Client: The target is the group 2 truncated hemoglobin GlbO from Actinomycetes.

Target sequence: MEAMEPQQQSFYDAVGGAKTFDAIVSRFYEQVAEDEILRPLYPEKDLSGAEARLRMFLEQYWGGPRTYSEQRGHPRLRMRHMPFRITPIERDAWLRCMHTAVASIDAQTLDDERRRELLAYLEMAAHSLVNSAF

Starting binder: QIYYYSIEEFLYNFSILAKAIKKEMKKNGKEISEEDYIELFEFMKRVVKKYPDLSDEELYEIFSKRVRKEFNLQ

Modelled complex:
Amino acid sequence: MEAMEPQQQSFYDAVGGAKTFDAIVSRFYEQVAEDEILRPLYPEKDLSGAEARLRMFLEQYWGGPRTYSEQRGHPRLRMRHMPFRITPIERDAWLRCMHTAVASIDAQTLDDERRRELLAYLEMAAHSLVNSAF
Amino acid sequence: QIYYYSIEEFLYNFSILAKAIKKEMKKNGKEISEEDYIELFEFMKRVVKKYPDLSDEELYEIFSKRVRKEFNLQ
């Protein structure tokens, strides 16, 4: 008995889904916790909330569950204010932590083409954060 | 100036622009330069600040039109 026509595989599924995004985001925040440049950007004593939010967002952006949108409401109304200023110094620290986190995923799980696509997005995102104000 | 909320929520608004750029560059076989990228992000920041109530679909269409105009695309 055949299933209905299969859906096209998302980026999220192709790279291992939740397991991969958990690994990337966990590794990223392990570094943030000890980073003299990035840690002060997070006023929270416990980074687990920031970790969960970034994981949900990245999962959704790359074709995974829409949990971020379902739980967070309208982001433009929440984005009236950032608690910190981002300069090229913070951008570079952020990218260093992200590059290390993405590099921790083996090539069998995250192939070269998708790795480049993910890193390109993260680089664009980091540039957009410099001097950000809404 | 007020700076507020997480990097993740900023990235959500950015993602709408990023999707528009990706679609238009793929459709036309072009690549974006750093300077074009910066201009598009400044445009995005102005739009979301001025029109915080627009839907994701409305923002996406606005951004798509700007990307096409910026690169002389159809």

Consultant: Every structure and effect discussed here is predicted, and none comes from a binding measurement.

Client: What does G29N/I38E do to the starting binder?

Consultant: The mutant is about level by the score, so the parent sequence stays. Neither loop position 29 nor position 38 in the binder's second helix touches the target steadily, before or after replacement.

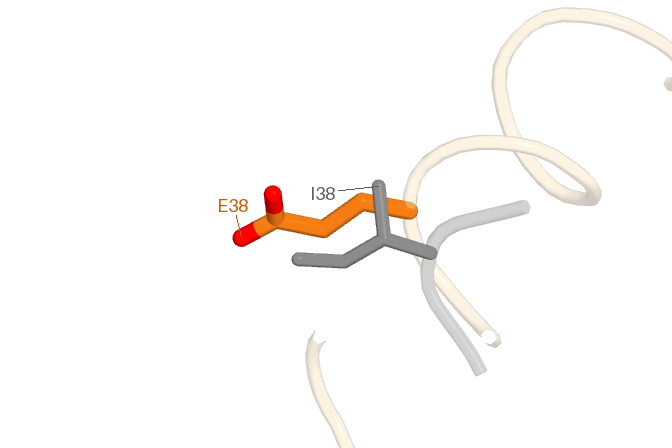
I38E, with the old side chain gray and the new one orange; target residues, blue in close-ups, are too distant to be drawn here. These views use one predicted model apiece and draw its polar contacts as dashes; the discussion ignores those that don't recur across predictions.

Client: What about F10Q/F14G/K65E?

Consultant: It is far superior by the score and becomes the parent sequence. In the binder's first helix, Phe10 lay against target Ser128, Leu129 and Ser132; Gln10 keeps the leucine contact and hydrogen-bonds to the backbone of target Ser128. Gly14 gives up the old ring's contacts with target Tyr121, Met124, Ala125 and Ser128, while position 65 in the third helix makes no lasting contact either way.

The binder shifts, bringing its Leu11 against target Leu129. Removing bulky rings may let the helix settle better, but no single replacement can take the credit.

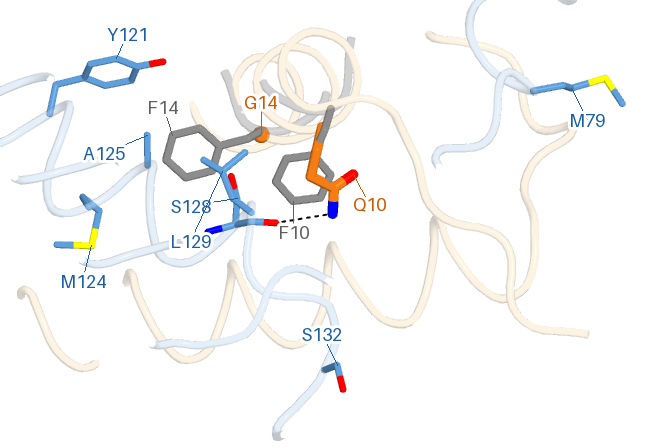
F10Q/F14G with target residues including Tyr121, Met124, Ser128 and Leu129.

Client: How does S6F/I38M fare?

Consultant: By the score, it is far inferior. Binder Ser6, in the loop before the first helix, only grazed target Arg80, whereas Phe6 rests on target Met79. Binder Met38 meets target His127 just as isoleucine did. The pose moves and the loop gains contacts, so more contact need not mean a better design.

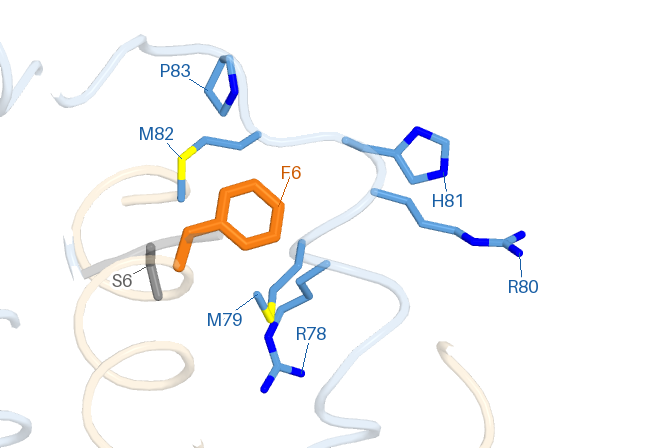
S6F beside the target stretch from Arg78 to Pro83.

Client: And Y37K alone?

Consultant: This mutant is superior by the score, and Lys37 is carried forward. In the second helix, Tyr37 pressed on target Met124, which lysine only brushes. Elsewhere, binder Tyr4 gains a backbone-to-backbone hydrogen bond with target Arg80 and binder Glu8 reaches target Leu54, although binder Gln10 loses its hydrogen bond. The benefit may come from these wider adjustments.

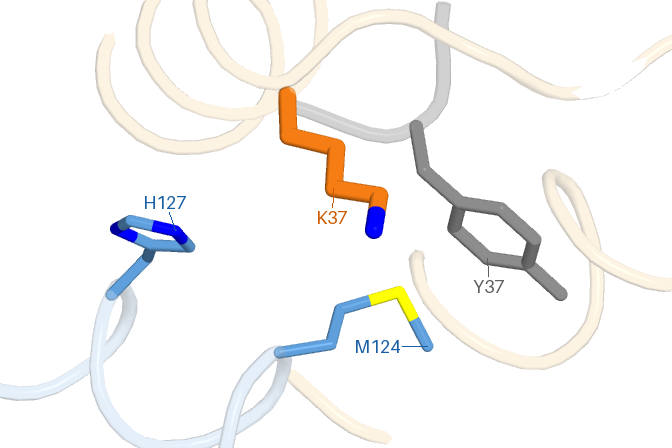
Y37K with target Met124 and His127.

Client: What happens with E8D/N13S/I21W?

Consultant: The result is far inferior by the score. All three replacements lie in the first helix. Asp8 keeps glutamate's salt bridge to target Arg53 but falls short of target Leu54, Ser13 loses a faint touch on target Arg72, and Trp21 takes over isoleucine's contact with target Met124. Binder Glu9 also loses its hydrogen bonding to target Tyr68, which may matter, but the replacements' effects cannot be separated.

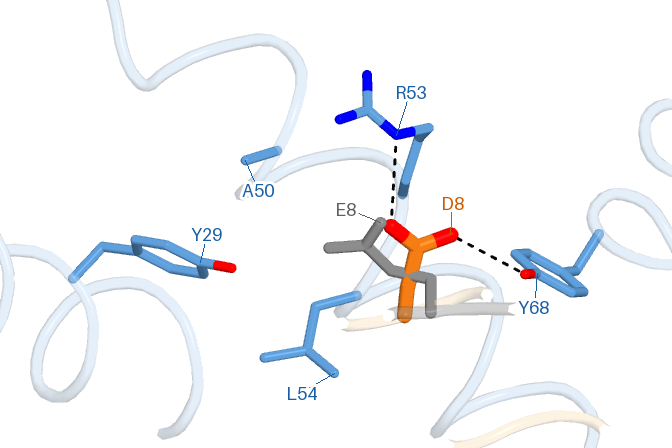
E8D with target Tyr29, Ala50, Arg53, Leu54 and Tyr68.

Client: How does E9R compare with the parent sequence?

Consultant: It is far inferior by the score. Binder Glu9 formed salt bridges with target Arg72 and Arg78 and hydrogen-bonded to target Tyr68. Arginine merely skims that area, and the pose shifts. The likely cause is that a positive side chain now faces an arginine-rich patch suited to an acid.

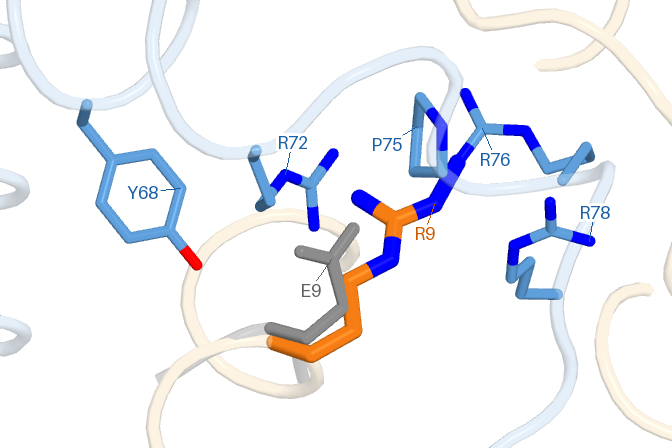
E9R with target Tyr68, Arg72, Pro75, Arg76 and Arg78.

Client: What does E8D/F41R give?

Consultant: A mutant that is inferior by the score. Asp8 again holds target Arg53 and loses target Leu54. In the second helix, Phe41 covered target Met124, His127 and Ser128, a surface Arg41 hardly reaches. The binder moves, and its Glu9 loses its salt bridges. Losing the ring plausibly removes a support for the pose.

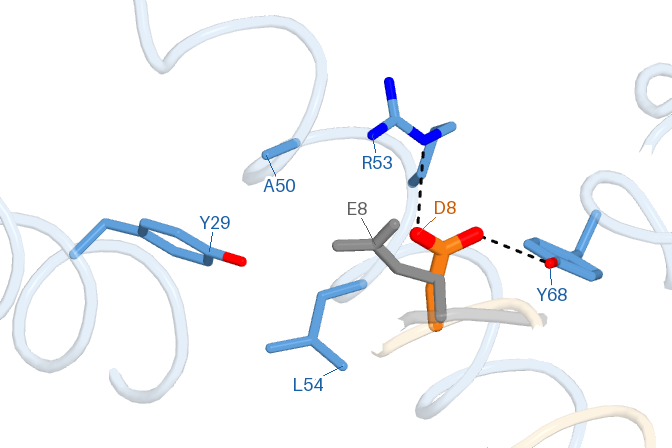
E8D among target residues including Arg53, Leu54 and Tyr68.

Client: And Y4M/N13P/D53L?

Consultant: That one is far inferior by the score, with no reliable placement on the target. In the parent sequence, Tyr4 pairs its backbone with target Arg80, Asn13 grazes target Arg72, and loop residue Asp53 forms a salt bridge with target Arg76. Proline could disrupt the first helix and leucine cannot keep the bridge, but either explanation is inference.

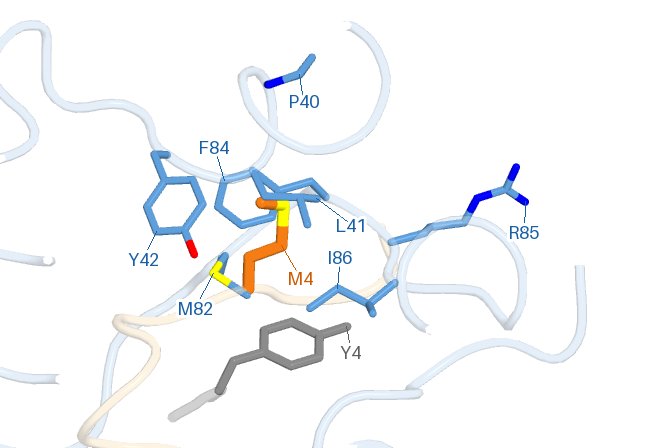
Y4M laid onto the parent sequence's pose, with target residues including Met82, Phe84, Arg85 and Ile86.

Client: Where does Y12R/I21K stand?

Consultant: Far inferior by the score, and its position on the target is too uncertain to read contacts from. Binder Tyr12 sat against target Phe57, Tyr68 and Arg72, and binder Ile21 against target Met124. Both replacements put positive charge where uncharged side chains were packed, which probably suits neither site.

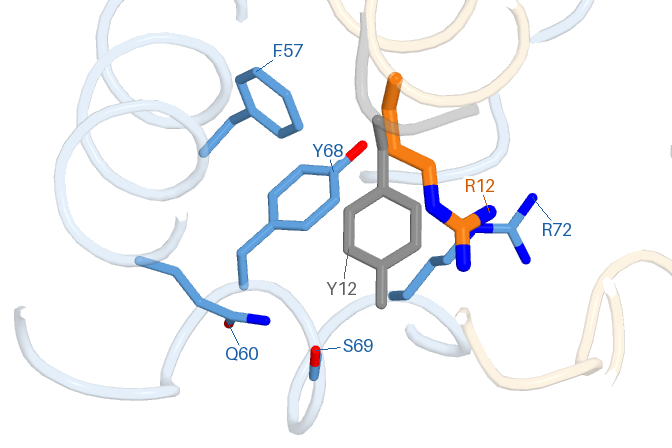
Y12R with target Phe57, Gln60, Tyr68, Ser69 and Arg72.

Client: What is the effect of K37A?

Consultant: The mutant comes out inferior by the score. Alanine, like lysine, only brushes target Met124, and binder Glu8 even gains a hydrogen bond to target Tyr29. The contacts do not explain this result.

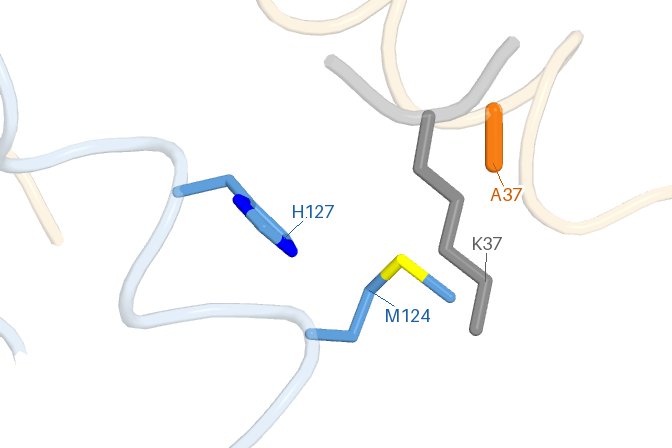
K37A with target Met124 and His127.

Client: How about E9K/D53S?

Consultant: By the score it is inferior to the parent sequence. Lys9 touches target Pro75 but sets its positive charge near target Arg72, where glutamate made a salt bridge. Ser53 gives up the bridge to target Arg76. The pose shifts and binder Glu8 pairs with target Arg72, perhaps compensating in part for the missing acids.

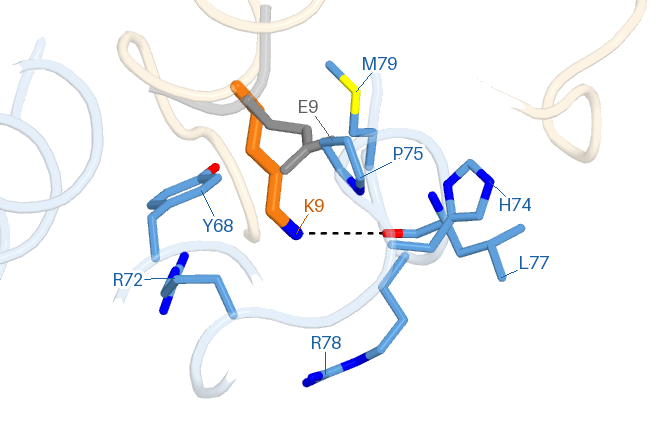
E9K with target residues including Tyr68, Arg72, Pro75 and Arg78.

Client: What does E8D do by itself?

Consultant: It is roughly equal by the score, so the parent sequence keeps Glu8. Aspartate retains the salt bridge to target Arg53 and hydrogen bonding to target Tyr68. The contact with target Leu54 disappears, as does binder Glu9's bridge to target Arg78, at no clear cost. This suggests that the earlier mutants containing E8D suffered from their other replacements, or from the combinations.

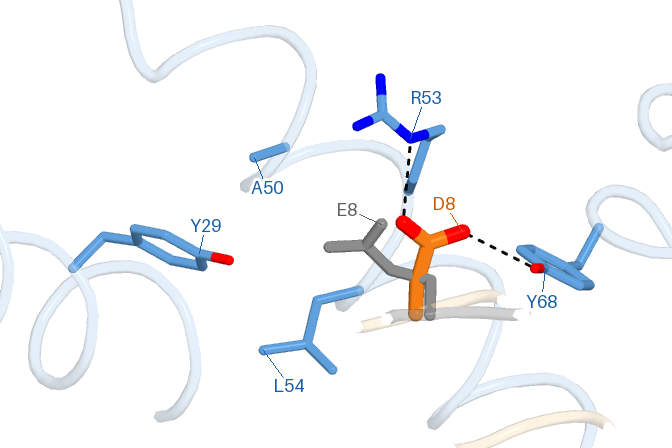
E8D beside target Tyr29, Ala50, Arg53, Leu54 and Tyr68.

Client: And Y12N?

Consultant: This replacement is far inferior by the score. Asn12 still meets target Phe57 and Tyr68 but no longer target Arg72, and binder Glu9 loses its backbone hydrogen bond to target Tyr68. A small polar amide probably cannot fill this aromatic site as the tyrosine ring does.

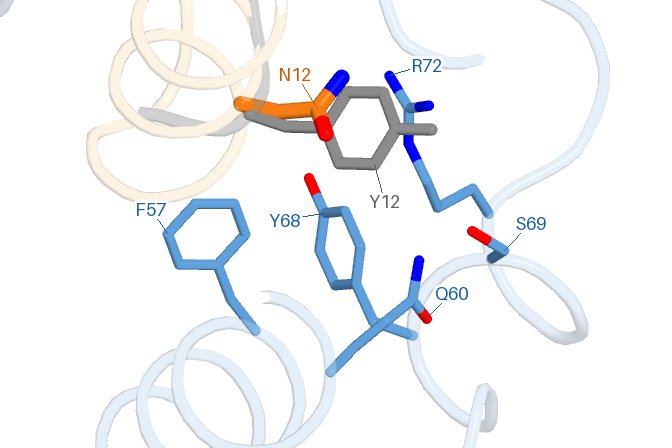
Y12N with target Phe57, Gln60, Tyr68, Ser69 and Arg72.

Client: What comes of E8Y/L11I/F41T?

Consultant: The mutant is far inferior by the score, and no trustworthy complex emerges. Tyr8 cannot supply the charge that paired with target Arg53. Ile11 reshapes a side chain that nestled among target Phe57, Trp94, Ala125 and Leu129, and Thr41 removes the ring lying on target Met124. Any of these could contribute.

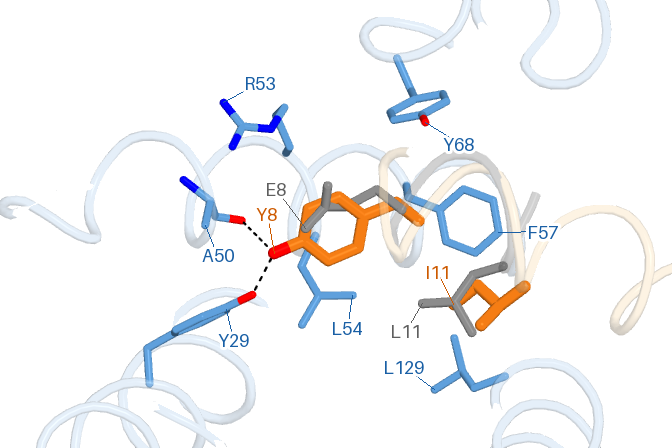
E8Y/L11I with target residues including Arg53, Phe57, Tyr68 and Leu129.

Client: How does E9H do?

Consultant: Histidine there is far inferior by the score. It keeps the backbone hydrogen bond to target Tyr68 but loses the side-chain one, along with the salt bridges to target Arg72 and Arg78. Together with the arginine and lysine mutants, this points to a need for negative charge at binder position 9.

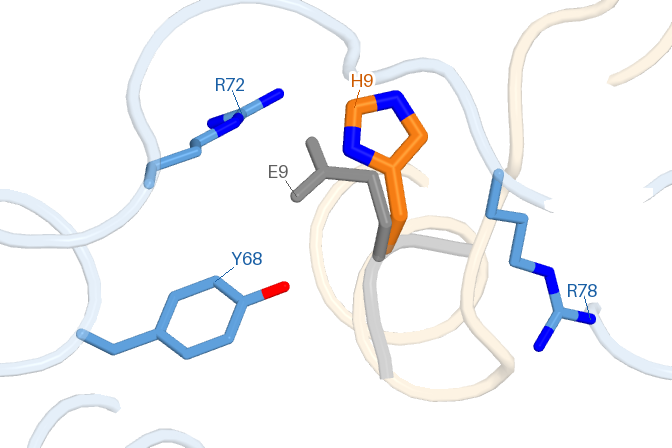
E9H with target Tyr68, Arg72 and Arg78.

Client: What about E34W/F41Y?

Consultant: It is superior by the score and becomes the parent sequence. In the second helix, Glu34 hydrogen-bonded to target His127, whereas Trp34 lies on target Glu123 and Met124. Tyr41 keeps a ring against target Met124 and Ser128, though it loses target His127. Binder Lys37 and Ile38 now also close onto target Met124. Fuller burial of that methionine may explain the gain, but neither replacement is tested alone.

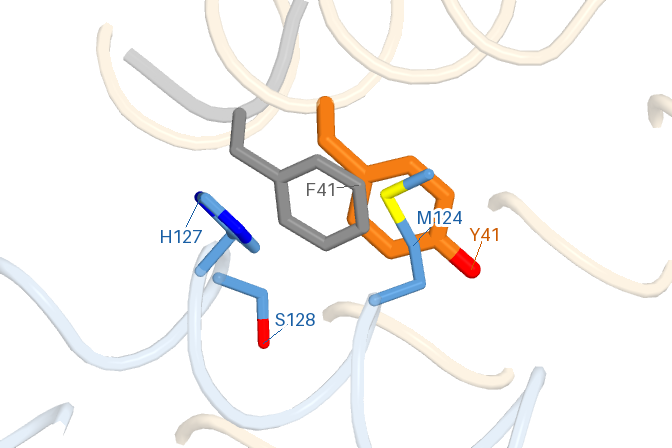
F41Y with target Met124, His127 and Ser128.

Client: And Q1Y/I7P/L11E?

Consultant: By the score this mutant is far inferior, and it has no dependable pose. Binder Gln1 had no lasting target contact, but binder Ile7 sat against target Phe84, Ile86 and Leu129, and binder Leu11 against target Phe57, Ala125 and Leu129. Glutamate would put a charge in that hydrophobic patch, and proline may fit it less well than isoleucine.

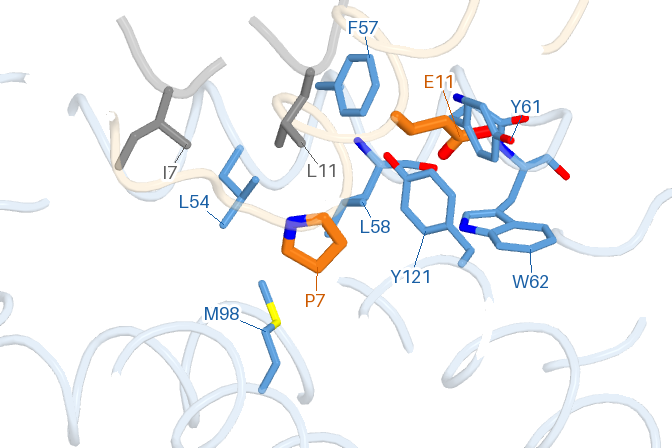
I7P/L11E laid onto the parent sequence's pose, with target residues including Leu54, Phe57, Leu58 and Tyr61.

Client: Which design is best overall?

Consultant: The one carrying F10Q/F14G/E34W/Y37K/F41Y/K65E. It is far superior to the starting binder by the score, and its interface is predicted with confidence.

Its sequence is: QIYYYSIEEQLYNGSILAKAIKKEMKKNGKEISWEDKIELYEFMKRVVKKYPDLSDEELYEIFSERVRKEFNLQ

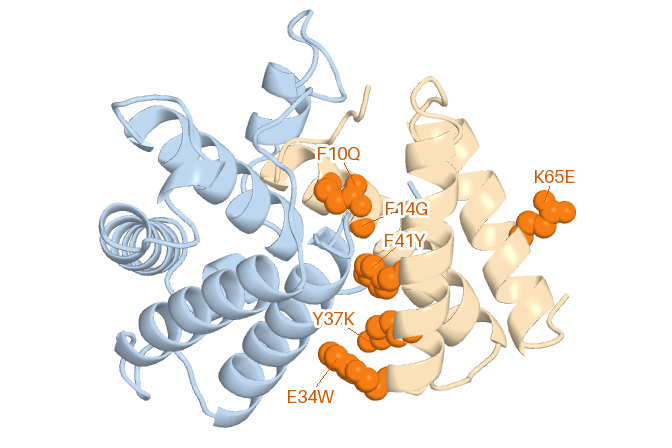
The whole final complex, with the target pale blue, the binder pale orange and the side chains that differ from the start as orange spheres.

Client: What does this target want from a binder?

Consultant: The predictions favor a first helix that combines hydrophobic packing with acids. Binder Ile7 and Leu11 cover the patch around target Leu129, and aromatic Tyr12 lies against target Phe57 and Tyr68. An acid at binder position 8, either glutamate or aspartate, pairs with target Arg53, while binder Glu9 engages target Tyr68 and Arg72. Glutamine at binder position 10 and glycine at 14 are favored over phenylalanines, though only as a set with Glu65.

On either side of that helix, the modelled binder pairs the backbone of its Tyr4 with target Arg80 and gathers Trp34, Lys37, Ile38 and Tyr41 around target Met124. Aromatic rings are favored at binder positions 34 and 41, and lysine over tyrosine or alanine at 37.

The predictions argue most clearly against giving up the binder's acid at position 9 or its ring at 12. On the weaker evidence of combined replacements, they also discourage proline in the first helix, charge at 11, a bulky ring at 6, and loss of the ring at 41 or the acid at 53.